# Side-chain replacements in a nanobody against a winged helix-turn-helix protein

## The target and its site

The target was a winged helix-turn-helix domain-containing protein from Eubacteriales, and the sequence used may represent just one of its domains.

Target sequence: MLNNNDYIILSSVRDKDNNLGLCKARGMTIDSLVDKSKLSTSTVRRSIKKLLDREFIDYGVRQINKNTFYVTEKGLMELKSVSKIIKIKGDNL

The binder was a nanobody, a single antibody domain with variable loops CDR1, CDR2 and CDR3.

Starting nanobody: QVQLQESGGGLVQAGGSLRLSCAASGSISSSDSMGWYRQAPGKQREFVAISGSSMILYAGSVKGRFTISRDNAKNTVYLQMNSLEPEDTAVYYCNVDKNGIDYWGQGTQVTVSA

The two are predicted to dock like this:
């Protein structure tokens, strides 16, 4: 079952604004996911493992010495009913 | 260890409003994400809303009607539920994901009558 951070990371792998994570050729790196999600590297890695096991994401074409990830059709179906609001740090209300 | 206590559930007529609260005790920080999930009878548990450090997520079925908010000083997350419909009837669960460990509350029942 997916938890809070898994949904955050899955939503972050699909990066429409930069045309990343939507296909195998243009995967997101862990460093990019850490930056986008603002979660720790260890949290991102744990969620990536769970999302891979559930087949919501898969490995993309490697960048030099770095794995990349993209959202599968199964992952897109899971995201279909998700609405995202990006909050600026410090605006909690 | 983290302990979660939901409150604010009850019986309400369609079109009404409820506000759920979830107080967290123990070791928790503002960077730990908190969220709401629900499970209707005979259905799988589903995502409702998540308050993370960088983003807020809503299920499409509740967008515009439900609002998640958070009081970090009290380690409490809220779910304001407006324009309630009978299909919102479920047990609502609070979740915190801390260091790879999921903490769940016992749930609070929300029943929306026609």

Residues are numbered sequentially along each chain, not by an antibody scheme. The target's site comprised an asparagine patch (N3, N4, N5), an adjoining helix face (Y7, I8, S11), a helix end (K36 to K38) and a strand with its flanking loops (S81 to K87). The nanobody's CDR2 ran alongside that strand, while CDR1 and CDR3 met the asparagines.

All structures and outcomes described here were predicted by computation, and none was checked by experiment. Each candidate was made from, and compared with, the best design so far, called the template.

## CDR2 and the surrounding contacts

The first candidate carried S54G in CDR2, and the predicted effect was negative. The serine had hydrogen-bonded to the backbone of target S37 and rested against K38. Glycine kept only the backbone pairing with target K87. Binder S53 took over the bond to S37, but binder G52 lost its bond to K87. A side chain at 54 probably helped steady this turn, so serine was retained.

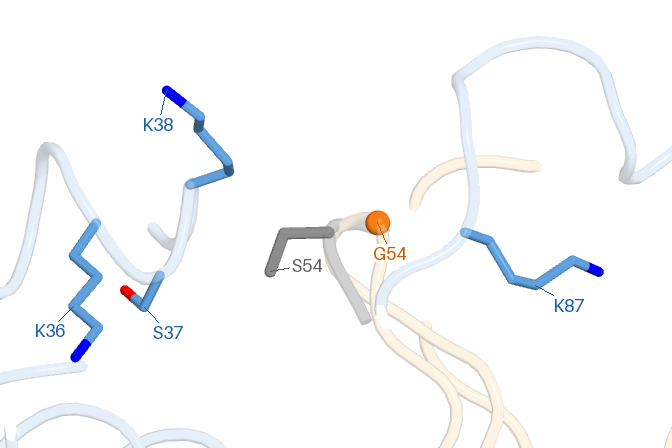
S54G beside target K36, S37, K38 and K87, with the old side chain gray, the new one orange and target residues blue. In every panel, a dashed line is a polar contact in that particular model; only those that persist from model to model count as bonds in the text.

Combining S53R, Y58K and A59G in CDR2 made the modelled interaction much weaker, with no reliable placement of the nanobody. Binder S53 and A59 had only grazed the target, whereas Y58 had paired with the backbone of target S83 and lain against I85. Added positive charge near the target's lysines may have been unfavorable, although the three replacements could not be separated.

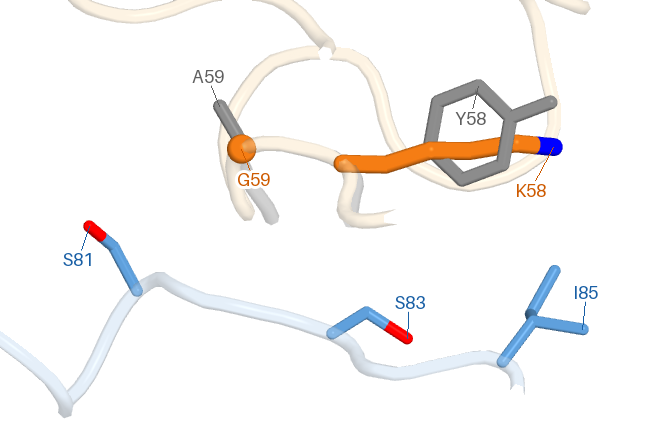
Y58K and A59G, laid onto the template's pose, near target S81, S83 and I85.

A candidate with S33H, L57M and G100P, one replacement in each CDR, came out far behind in the prediction. Binder S33 had hydrogen-bonded to target N4 and N5, L57 had nestled among Y7, I8, V82 and K84, and G100 had been peripheral. Flexible methionine might have filled that largely hydrophobic hollow less well than leucine, but no dependable pose emerged to test the idea.

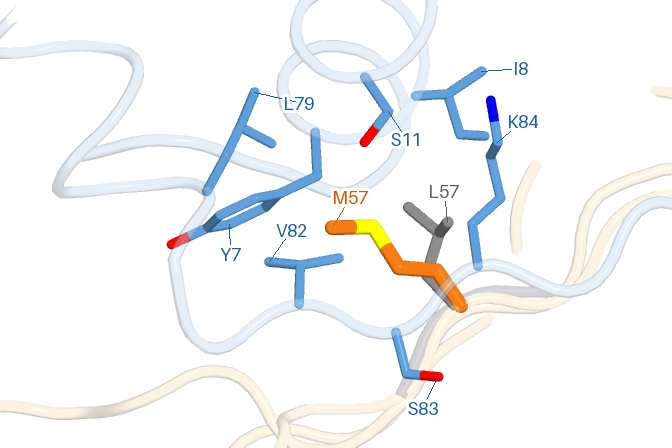
L57M, superimposed on the template's pose, among target Y7, I8, S11, V82 and K84.

For G35P, Y58L and D102K together, the predicted effect was strongly negative and the binding mode uncertain. Proline entered a binder strand close to target N4, leucine replaced the ring over target I85, and lysine displaced a hydrogen-bonding partner of target N3. Because proline lacks a backbone amide hydrogen, it could have disturbed the nanobody's own sheet, though any of the three might have contributed.

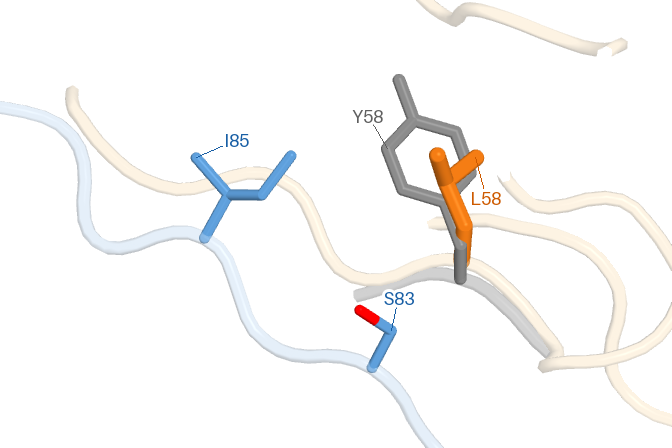
Y58L, placed on the template's pose, beside target S83 and I85.

With M55W alone, the modelled interaction became much weaker. The methionine in CDR2 had fitted against target I8 and K84, between helix and strand, and the tryptophan variant could not be positioned with confidence. The space apparently suited a slim, flexible side chain better than a broad, rigid one.

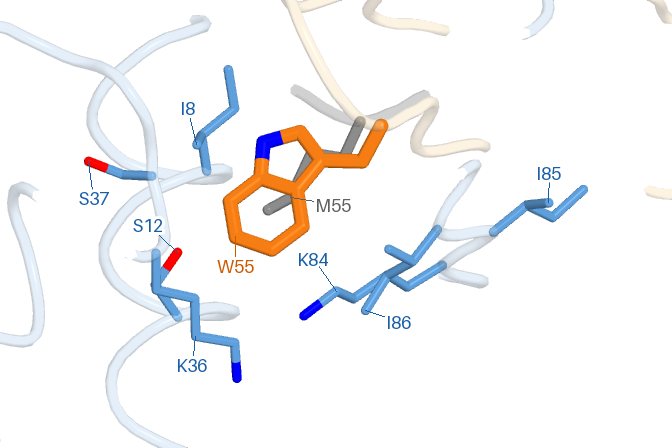
M55W surrounded by target I8, S12, S37, K84 and I86.

## The asparagine patch and the CDR2 turn

The single CDR3 replacement D97L also fell far behind in the prediction, leaving no trustworthy pose. The aspartate had hydrogen-bonded to target N3 and N5. Leucine is similar in shape but cannot make such bonds, which suggested that these amides needed a polar partner.

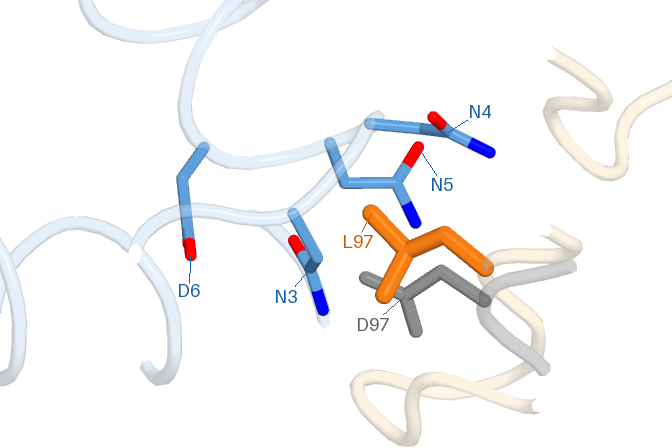
D97L, overlaid on the template's pose, facing target N3, N4, N5 and D6.

S33L in CDR1 left the prediction about level. The serine had bonded to target N4 and N5, but the leucine lay against target E73, L76 and M77 in a different pose. The tie therefore did not show that leucine suited the original site, and the starting design remained the template.

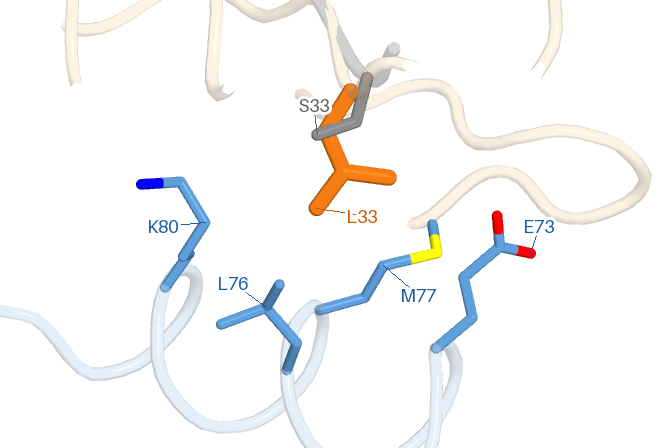
S33L near target E73, L76, M77 and K80, with the old binder laid onto the new pose.

The next candidate joined S54T, I56W and D102S, and its predicted effect was positive. Threonine preserved the contacts with target K38 and K87, while its hydrogen bond went to the backbone of K36 instead of S37. Tryptophan kept the backbone pairing with target I85, spread over I85 and K87, and reached L93 with both packing and a hydrogen bond. Serine at 102 only brushed target N3, to which aspartate had bonded. The larger ring offered a plausible explanation, but no replacement was tested alone. All three entered the template.

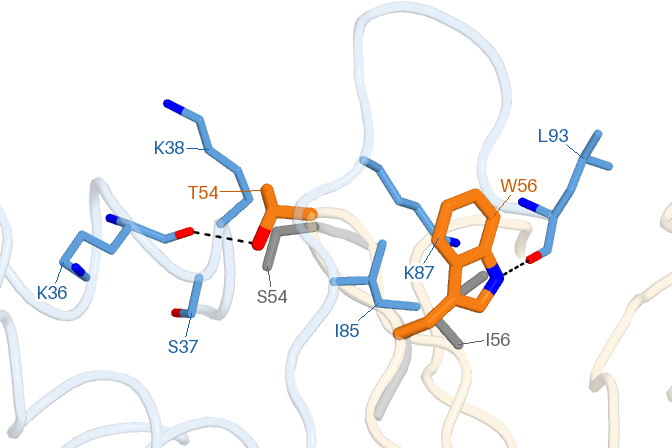
I56W and S54T with target K36, S37, K38, I85, K87 and L93.

On this new template, D97N had an essentially neutral predicted effect. The aspartate here rested against target N3 and N5, and asparagine kept those contacts while adding hydrogen bonds to N4. Set beside D97L, this implied that polarity mattered more than charge. The extra bonds brought no advantage, and D97 stayed.

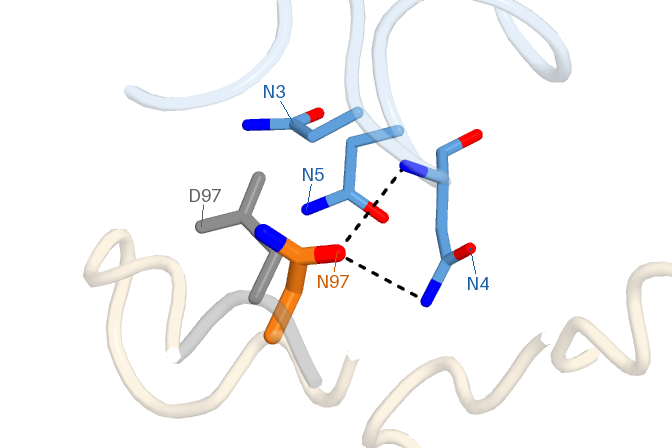
D97N against target N3, N4 and N5.

S51D in CDR2 left the modelled interaction about as strong as before. Aspartate formed a salt bridge with target K87, replacing the serine's hydrogen bonds to K87 and the backbone of L93. Binder W56 also lost its packing against L93. Gain and loss may have cancelled, and the replacement was not adopted.

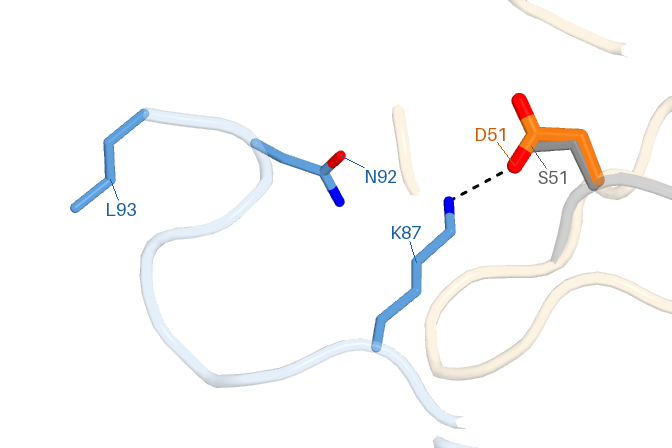
S51D near target K87, N92 and L93.

N95S, at the base of CDR3, came out ahead in the prediction. Asparagine had packed against target N4 and hydrogen-bonded to it through both side chain and backbone, whereas serine kept only the bond from its backbone. Elsewhere, binder L57 gained contact with target S11, and binder Y37 lost contact with target N3. The smaller residue perhaps relieved crowding around N4, although the contacts alone did not explain the gain. S95 was carried forward.

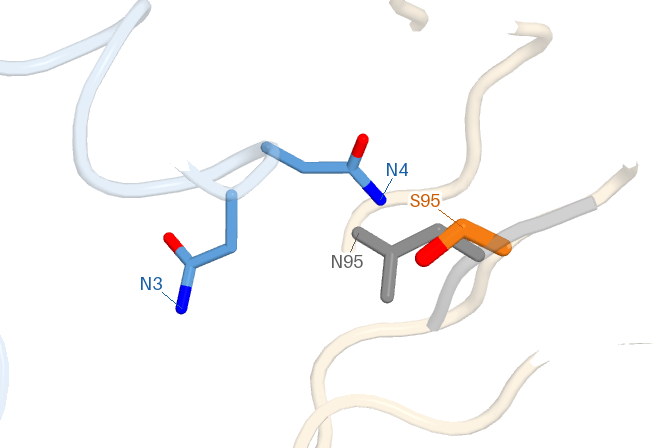
N95S beside target N3 and N4.

## The helix face and the strand edge

Introducing S33E, I50T and S95V had a strongly negative predicted effect, and no convincing complex formed in the model. Binder S33 and S95 had both bonded to target N4, while I50 had covered N4, Y7 and I8. Bulkier residues could have crowded the asparagine, and threonine offered the helix less hydrophobic surface, but their shares were unknown.

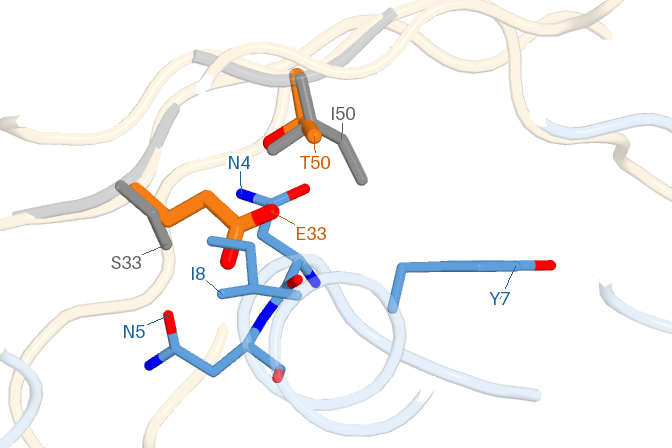
S33E and I50T, set on the template's pose, opposite target N4, N5, Y7 and I8.

The candidate bearing G35N, S51D and Y58F finished far behind in the prediction, without a settled pose. S51D had been neutral on an earlier template, and phenylalanine retained the ring that had covered target I85. Suspicion thus fell on the added bulk at binder position 35, close to target N4, though the lost tyrosine hydroxyl or the combination could also have mattered.

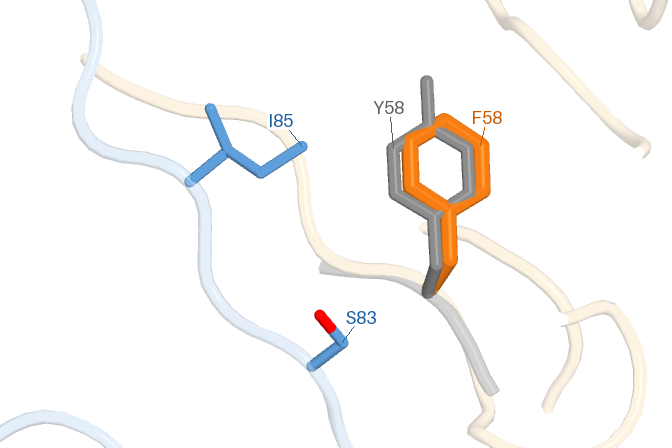
Y58F, laid over the template's pose, next to target S83 and I85.

With A59P in CDR2, the modelled interaction grew stronger. Alanine had lightly touched target S81, and proline touched S81 and V82 just as lightly. Some peripheral contacts disappeared, including that of binder K63 with target S83, so the contacts gave no clear reason. Proline may have stiffened the backbone between binder Y58 and G60, both of which paired with the target's main chain. This candidate became the template.

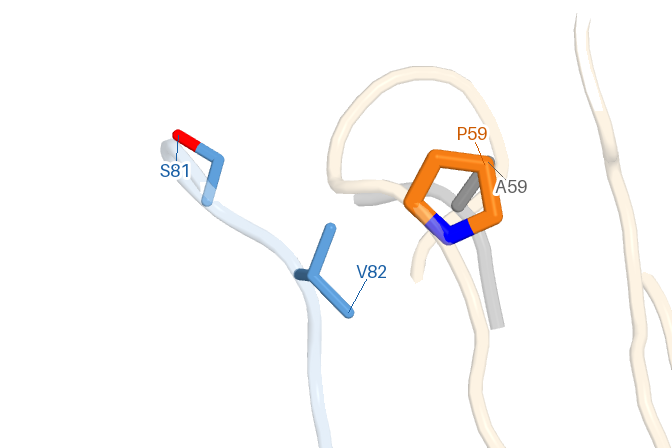
A59P alongside target S81 and V82.

Together, I50G, T54I and S102T made the modelled interaction far weaker and left the pose unresolved. Glycine removed the side chain that had covered target Y7 and I8, and isoleucine removed the hydroxyl suited to bonding with the backbone of target K36. Threonine was a milder change at 102, where serine in this template bonded to target N3. Either loss could have been costly, but neither was isolated.

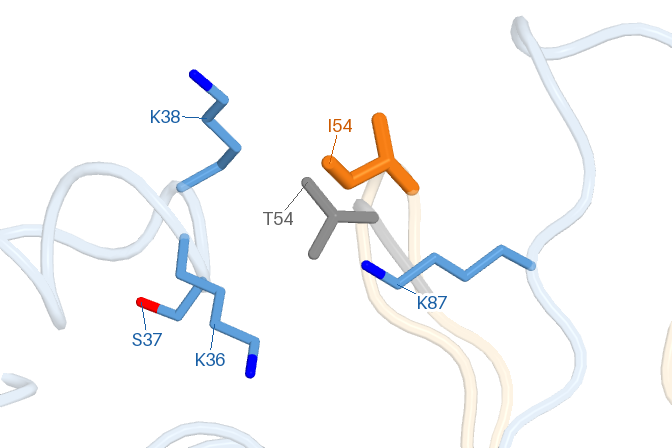
T54I near target K36, S37, K38 and K87.

The predicted effect of M55G, W56T and S95N was heavily negative. The pose shifted, glycine made no lasting contact where methionine had met target I8 and K84, and threonine lost the tryptophan's packing and backbone pairing along the strand. Binder S51 and G52 released target K87, and T54 lost its bond to target K36. Asparagine restored its former bonds to target N4, but these evidently did not compensate for a loosened CDR2.

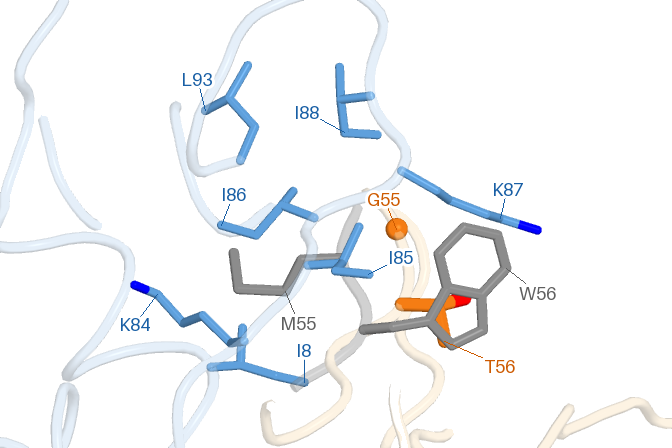
W56T and M55G with target I8, K84, I85, I86, K87 and L93.

A candidate combining Y58F, S95N and D97L came out far behind in the prediction and had no reliable pose. It removed the hydroxyl from the ring over target I85, reversed the favorable N95S, and replaced an aspartate that now bonded to the backbone of target N4 and N5. D97L had been very unfavorable alone, making it the likeliest cause, while Y58F remained untested by itself.

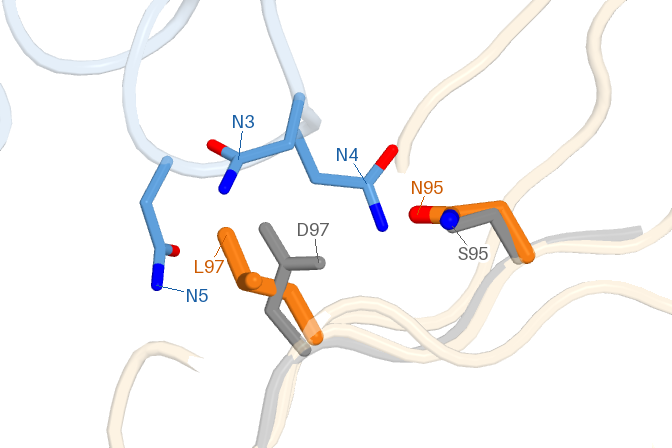
D97L and S95N, mapped onto the template's pose, at target N3, N4 and N5.

## The interface as a whole

The best design carried S54T, I56W, A59P, N95S and D102S. It came out far ahead of the starting nanobody in the prediction, with a confidently modelled interface.

Final nanobody: QVQLQESGGGLVQAGGSLRLSCAASGSISSSDSMGWYRQAPGKQREFVAISGSTMWLYPGSVKGRFTISRDNAKNTVYLQMNSLEPEDTAVYYCSVDKNGISYWGQGTQVTVSA

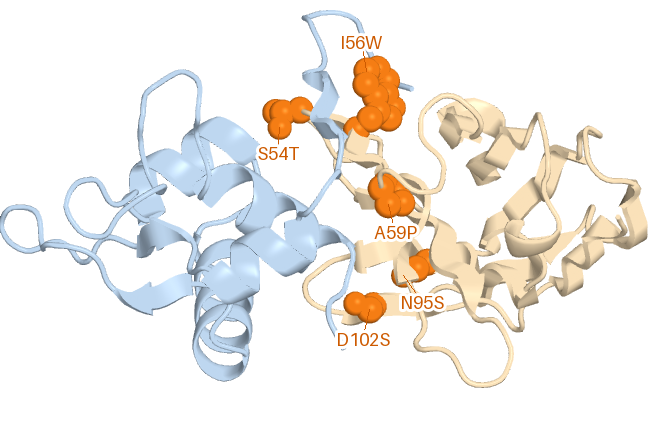
The final complex, with the target pale blue, the binder pale orange and side chains that differ from the start as orange spheres.

Along the target's strand, the predictions favored backbone pairing through binder positions 54, 56, 58 and 60, with proline at 59. The best design placed aromatic rings at 56 and 58 over target I85, and a small hydroxyl-bearing residue at 54 beside target K36 to K38. Its hydrophobic F47, I50, M55 and L57 covered the surface around target Y7, I8, V82 and K84, with methionine clearly preferred to tryptophan at 55.

At the asparagine patch, the predictions favored compact polar partners: serine at binder position 95 and aspartate or asparagine at 97, alongside the retained S33 and Y37. They argued against leucine at 97, glycine at 54 and a bulky ring at 55, and less directly against enlarging G35 or stripping side chains from 50, 55 and 56. Extra hydrogen bonds or a salt bridge did not by themselves improve predicted binding.